# Mutating a nanobody against ketohydroxyglutarate aldolase

The target is ketohydroxyglutarate aldolase from Cyanophyceae, possibly just one domain of it.

Target sequence: MSKINVSVSLDDEHIDQILEVAHNLESAGMKVENMMSGIGVLTGSCDSEKIEVLARVEGVSAVEPERRVQIAPPESEIQ

Starting nanobody, numbered sequentially along the chain: QVQLQESGGGLVQPGGSLRLSCAASGSTYPIHIMGWYRQAPGKQRELVAAIDRRGSTYYADSVKGRFTISRDNAKNTVYLQMNSLKPEDTAVYYCTADTEDDIETYWGQGTQVTVSS

Predicted structure:
């Protein structure tokens, strides 16, 4: 199971409801790490398999993988 | 220009409580969202909690059930009640404010919270 960084954009009708959308994204499997409420963007991480679930959350216009970062520290079980 | 002043940080034992406060001044527009971020040494800054003018709230999973955000719209002041504190809550806590129709987020100077025996 790999974690990826994602950027979630809200549609214009939901920008004023970004806190509700953030709550629903977290319930759908996203760790919300940053909120840019002025432009309607939430950033954070999720398991890669959750991208489609996040995209179906009400108020979401796009889910974009920002960049896959697979850092395997020396103690990791996967290299 | 919005100015944010945090207070209430300090040193507490695990299981203890603190209440952070942050007052905003100087805004010519209504403040839409106020919130708290934290940054531990060597870590990226992360969102802890946020509250909008209507009282809708967001909490990071790591603090749900332990932290409560609230706001006094008349004073443009946001509060973070932190209960059941753990060593991993140790960080500098920053207050933030977003005004309506402004894409810029305003940041406070930070207040240190240290949870240690």
């Amino acid at each position: 199971m790999s974690k990826i960084n994602v950027s979630v954009s809200l549609d214009d009708e939901h920008i004023d409801q970004i806190l509700e959308v953030a709550h629903n994204l977290e319930s759908a499997g996203m760790k919300v790490e940053n909120m840019m409420s002025g432009i309607g963007v939430l950033t954070g991480s999720c398991d890669s398999e959750k991208i489609e679930v996040l995209a179906r959350v009400e108020g979401v216009s796009a889910v974009e993988p920002e960049r896959r970062v697979q850092i395997a520290p020396p103690e990791s079980e996967i290299q | 220009q919005v100015q944010l002043q945090e207070s209430g940080g300090g040193l507490v034992q695990p299981g203890g409580s603190l209440r952070l406060s942050c007052a905003a001044s100087g805004s010519t527009y209504p403040i839409h969202i106020m919130g708290w971020y934290r940054q531990a040494p060597g870590k990226q800054r992360e969102l802890v909690a946020a509250i909008d003018r209507r009282g809708s709230t967001y909490y990071a999973d790591s603090v749900k059930g332990r932290f409560t955000i609230s706001r006094d719209n008349a004073k443009n002041t946001v509060y973070l009640q932190m209960n059941s504190l753990k060593p991993e809550d140790t960080a500098v806590y920053y207050c933030t404010a977003d005004t309506e129709d402004d894409i810029e987020t305003y940041w406070g100077q930070g207040t240190q919270v240290t949870v240690s025996s």

All structures, and all judgments of whether a mutation helped binding, were computed rather than measured.

## Design 1: H32L, S56T, Y58N

The starting nanobody was the first template, meaning the best design so far. Its CDR1 residue H32 grazed target D16. In CDR2, S56 hydrogen-bonded to target E20, while Y58 lay against target A22, E26 and V32 and bonded to the V32 backbone.

Together, the mutations were predicted to be unfavorable to binding and were dropped. The nanobody could not be placed reliably. Losing the aromatic ring at 58 may have hurt, but so may losing H32.

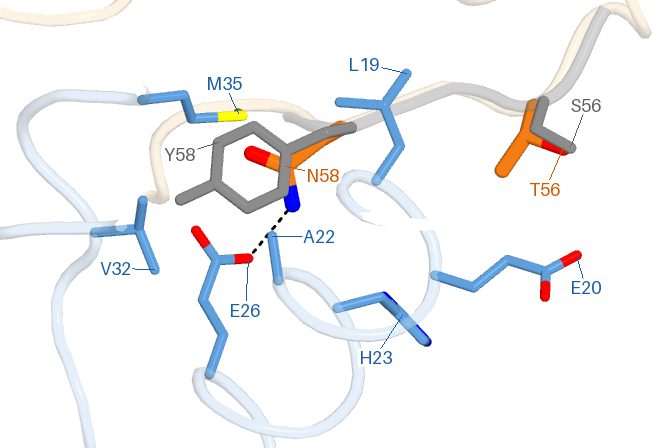
Y58N and S56T near target E20, E26 and V32, with old side chains gray, new ones orange and target residues blue. These views use one predicted model apiece and draw its polar contacts as dashes; the text counts only contacts that most of the models share.

## Design 2: S56T

Here only the serine bonded to target E20 changed. The substitution was neutral for predicted affinity and was not kept. T56 merely brushed target L19 and E20, and binder Y58 lost touch with target V32. Threonine was therefore unlikely to explain the previous result by itself.

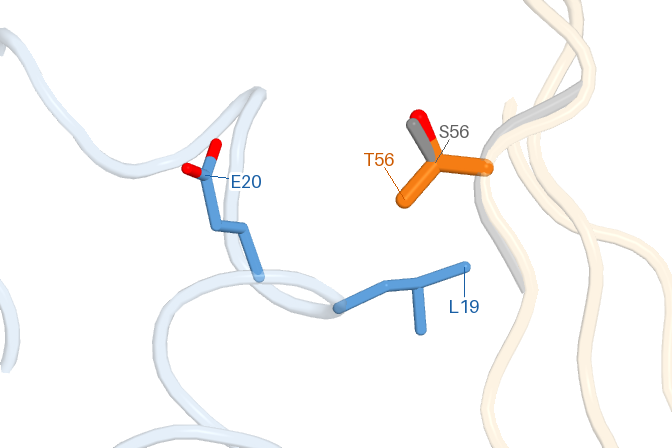
S56T beside target L19 and E20, with the old binder laid onto the new pose.

## Design 3: S56T, Y58W, E100R

The same S56T came with mutations of Y58, which spanned a target helix and strand, and of CDR3's E100, which had no consistent partner.

Afterwards, the binder was predicted to hold on more tightly, and this became the template. W58 covered target L19, H23, E26, V32 and M35 and hydrogen-bonded to E26. R100 formed a salt bridge with target D16, T56 rested against target L19 and E20, and binder T57's backbone bonded to target H23. A broader ring and a positive charge beside an acid both plausibly helped, though neither was tested alone.

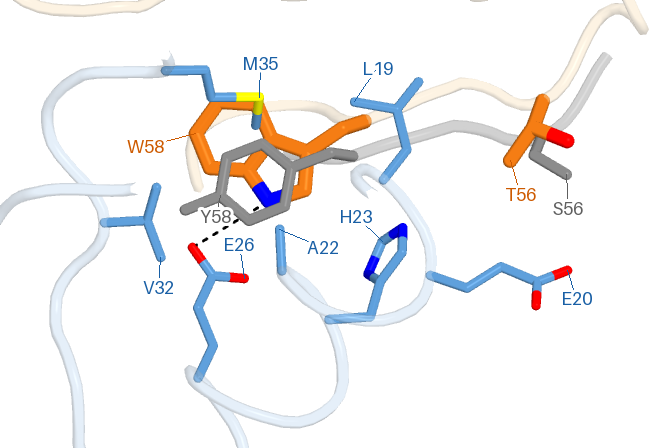
Y58W and S56T with target L19, E20, H23, E26, V32 and M35.

## Design 4: T56R, W58K

Both CDR2 residues touched target L19, with T56 also meeting E20 and W58 reaching across to the strand. Grafting in two positive residues greatly loosened the predicted grip, so the template stayed. No dependable pose emerged. Despite the nearby target acids, long flexible cations were probably poor substitutes for a compact residue and a broad ring.

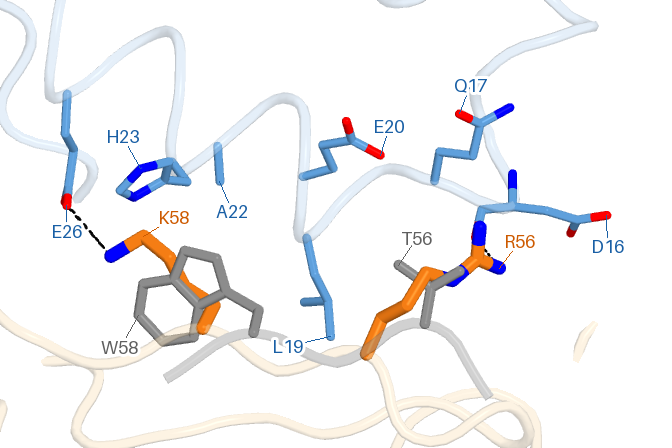
W58K and T56R near target L19, E20, H23 and E26.

## Design 5: T99S

T99 in CDR3 only skimmed target G38. Serine appeared inconsequential for predicted binding and was not adopted. It skimmed G38 too, while binder R54 gained a hydrogen bond to the target D16 backbone. Threonine's methyl group apparently contributed little.

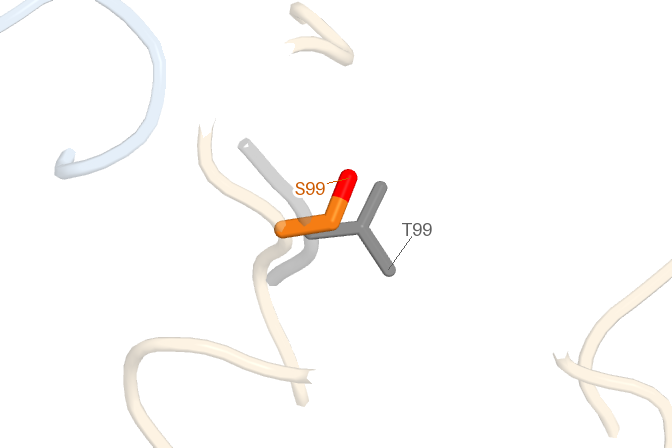
T99S, with the old binder laid onto the new pose and no target residue close enough to draw.

## Design 6: I103T

CDR3's I103 leaned against target I39. The substitution left computed affinity about the same, and the template stood. Threonine kept that contact, and binder R54 again bonded to the target D16 backbone. This spot seemed not to need isoleucine's full hydrophobic bulk.

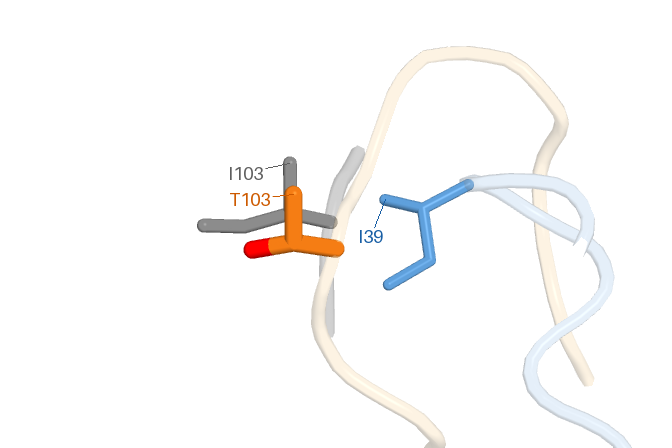
I103T beside target I39, with the old binder laid onto the new pose.

## Design 7: D52E, D98E, R100N

D52 in CDR2 touched target L19. In CDR3, D98 hydrogen-bonded to target S37, and R100 paired with target D16.

After these mutations, the modelled hold was far looser, and they were discarded. E98 kept the S37 bond and added one to its backbone, but N100 had no lasting contact, and E52, still against L19, sat near negatively charged target E20. The lost salt bridge and charge repulsion were both likely suspects.

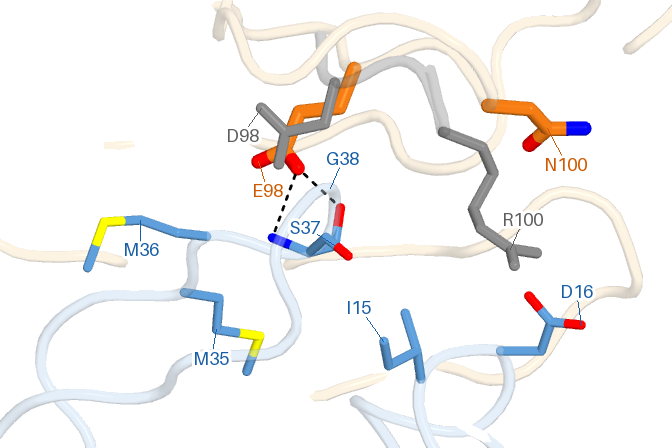
D98E and R100N near target I15, D16, S37 and G38.

## Design 8: I33G, W58L

I33 in CDR1 contacted target I18, L19 and S37, while W58 bridged helix and strand. Putting both mutations into the template loosened its predicted grip, so neither was kept. G33 made no stable contact. L58 touched target L19, A22, H23 and M35 but lost E26 and V32. Either reduction in buried surface could have been responsible.

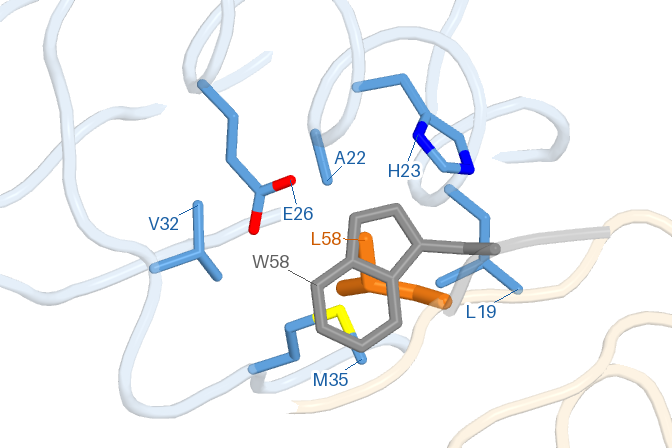
W58L among target L19, A22, H23, E26, V32 and M35.

## Design 9: T57S

CDR2's T57 bonded to target H23 through its backbone. Serine seemed to make no difference to predicted binding and was left out. The bond survived, as one would expect of an interaction that does not use the side chain.

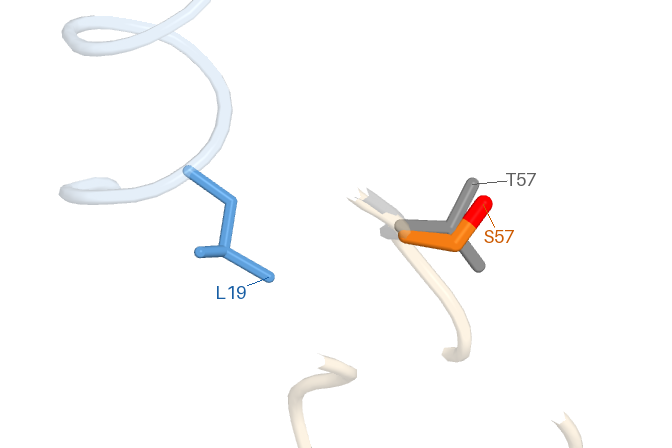
T57S near target L19, with the old binder laid onto the new pose.

## Design 10: D52L

Aspartate 52 rested against target L19. The leucine substitution reduced predicted affinity and was dropped. L52 still touched L19, so the contacts did not explain the loss. Perhaps a short polar residue suited the CDR2 loop better, which would also fit the earlier glutamate design.

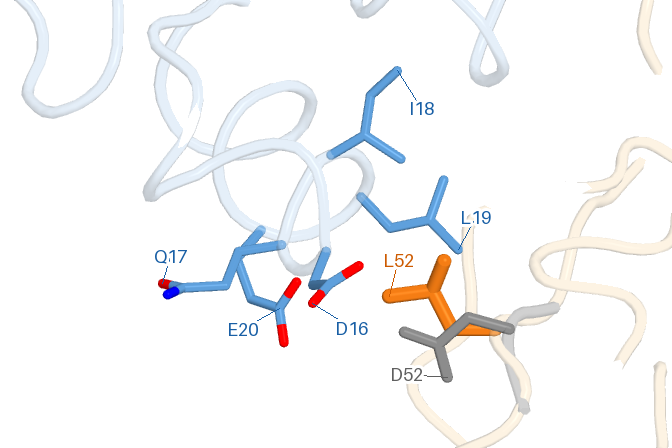
D52L near target D16, L19 and E20.

## Design 11: D101G, I103P

In CDR3, D101 had no regular partner and I103 touched target I39. With both mutated, the binder was expected to hold on more tightly, making this the new template. G101 formed a backbone-to-backbone hydrogen bond with target G38, and P103 kept the I39 contact. Glycine may have allowed a closer approach while proline stiffened the loop, but their effects were not separated.

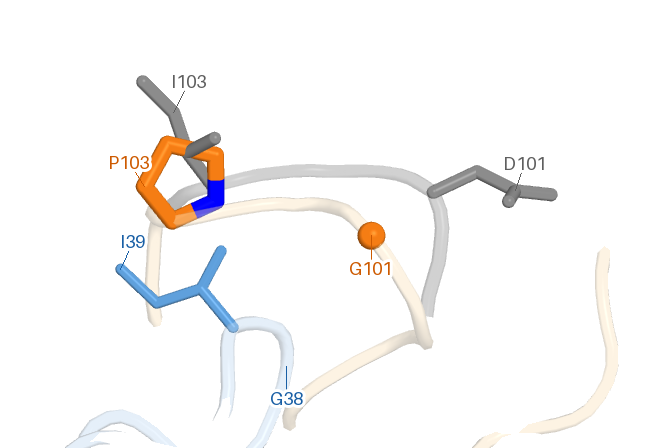
I103P and D101G beside target G38 and I39.

## Design 12: T99L

T99 still made only glancing contact with target G38. Grafting in leucine improved the computed grip, and it was carried forward. L99 touched G38 just as lightly, so the contacts offered no explanation. Since serine had been neutral, a larger nonpolar residue may have helped by supporting the loop itself.

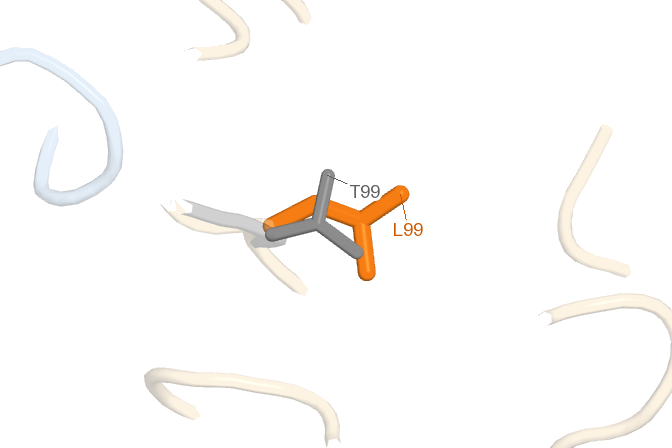
T99L, with no target residue close enough to draw.

## Design 13: H32V

In this template, H32 hydrogen-bonded to the target I15 backbone and lay against target D16 and S37. Valine was predicted to be strongly unfavorable to binding and was rejected.

V32 had no persistent contact, and CDR3 suffered too: binder R100, G101 and P103 lost their contacts with target I15, G38 and I39, respectively. Histidine's polar ring probably anchored this side of the interface, which could also have mattered in the earlier H32L design.

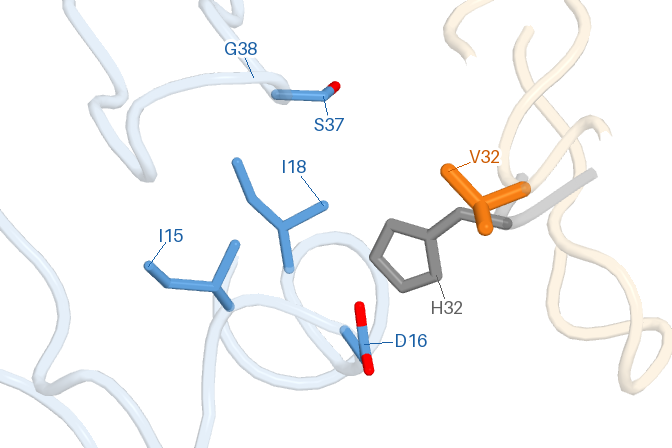
H32V near target I15, D16 and S37.

## Design 14: I51F

I51 in CDR2 was only marginally in touch with target L19. The substitution lowered predicted affinity and was not kept. F51 came no closer to L19, while binder I33 lost target I18 and binder T56 stopped resting on target E20. Framework D61 now sat near like-charged target E26, although binder D52 was no longer close to E20. The bulky ring may have nudged neighboring residues out of position.

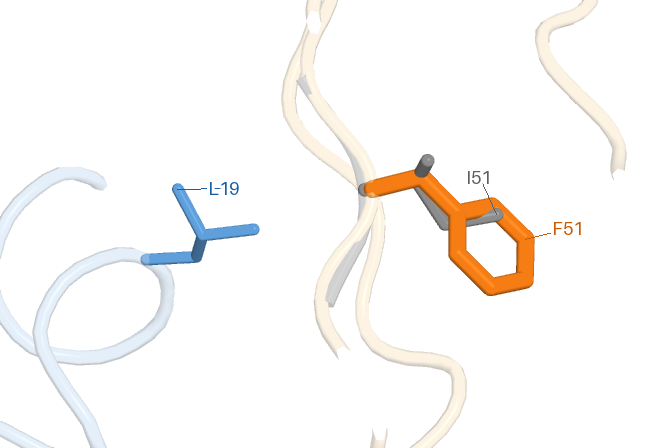
I51F near target L19, with the old binder laid onto the new pose.

## Design 15: I33V

I33 was in contact with target I18, L19 and S37. After this one-carbon trim, the modelled hold was tighter, and the design became the template. V33 retained only S37, so the contacts did not account for the gain. A slightly smaller branched residue may simply have fitted better.

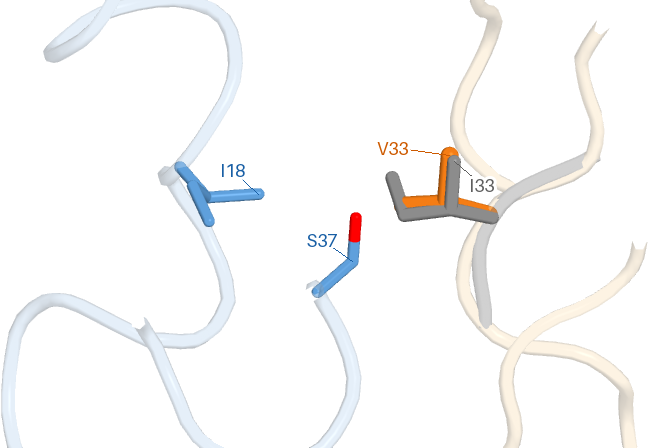
I33V near target I18 and S37, with the old binder laid onto the new pose.

## Design 16: D98G

D98 hydrogen-bonded to both the side chain and backbone of target S37. Introducing glycine left the predicted grip essentially unchanged, and aspartate stayed. G98 scarcely reached S37, while framework Y37 gained a hydrogen bond to target N34. Either that compensated, or the aspartate's bonds were worth little more than bonds to water.

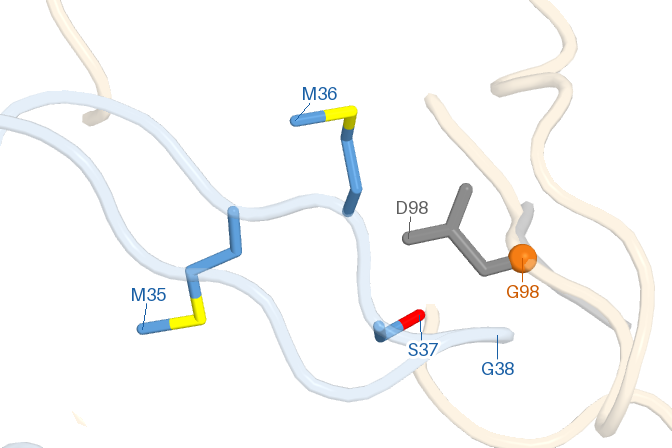
D98G near target M36, S37 and G38.

## Design 17: W58F

W58 now hydrogen-bonded to target E26 and lay against E26, V32 and M35. Phenylalanine looked inconsequential for predicted binding, so tryptophan remained.

F58 covered those residues plus target A22 and H23, without the hydrogen bond. Binder T56 lost its bond to target E20, but framework Y37 engaged target N34 and the M35 backbone, and framework K64 formed a salt bridge with E26. An aromatic face seemed more important than tryptophan's hydrogen bond.

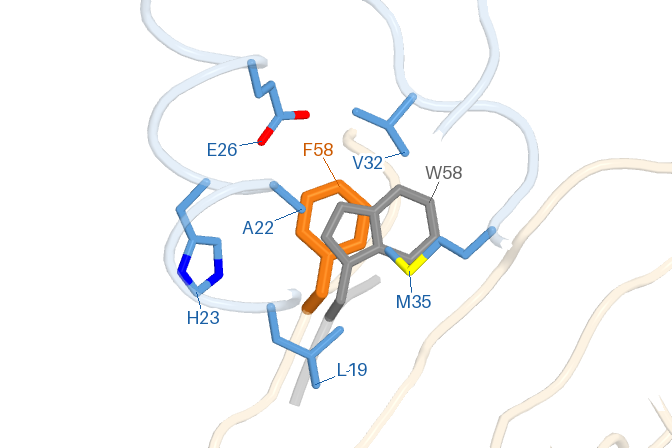
W58F among target A22, H23, E26, V32 and M35.

## Design 18: V33A, G101A

V33 rested against target S37, and G101 shared a backbone hydrogen bond with target G38. The paired substitutions sharply reduced predicted affinity and were discarded. A33 only grazed S37, A101 kept the backbone bond, and binder T56 gained contact with target L19. Alanine may have been too small at 33 or strained the loop at 101, but this design could not distinguish the two.

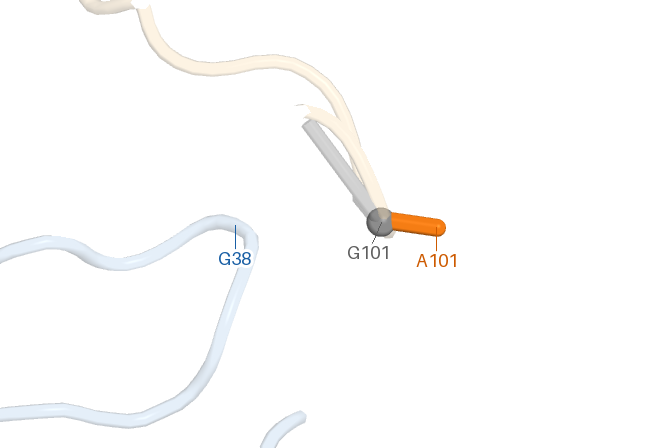
G101A beside target G38.

## The best design and what this target wants

Design 15 was the best overall, carrying I33V, S56T, Y58W, T99L, E100R, D101G and I103P. It was predicted to bind far better than the starting nanobody, with a confidently modelled interface.

Final sequence: QVQLQESGGGLVQPGGSLRLSCAASGSTYPIHVMGWYRQAPGKQRELVAAIDRRGTTWYADSVKGRFTISRDNAKNTVYLQMNSLKPEDTAVYYCTADLRGDPETYWGQGTQVTVSS

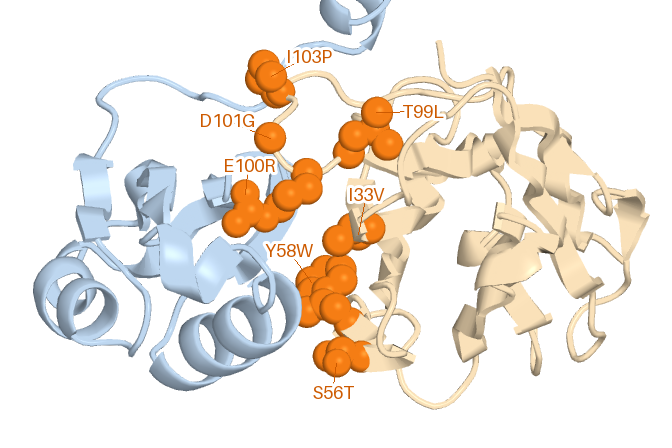
The final complex, with the target pale blue, the binder pale orange and side chains that differ from the start as orange spheres.

The predictions favored histidine at binder position 32, against target I15, D16 and S37, with valine beside it at 33. They also favored an aromatic residue at 58 over target E26, V32 and M35, where tryptophan and phenylalanine performed similarly. Around target L19 and E20, the preferred CDR2 had aspartate at 52 and a small hydroxyl residue at 56, with the unvaried R54 forming a salt bridge to E20.

In CDR3, the predictions favored leucine at 99, arginine at 100 facing target D16, glycine at 101 against target G38 and proline at 103 against target I39. The last three were only introduced in combinations. Positions 57 and 98 tolerated smaller residues.

The predictions argued against an aliphatic residue at 32, phenylalanine at 51 and leucine at 52. Designs with a nonaromatic residue at 58, or glycine or alanine at 33, also fared worse, though always alongside other mutations.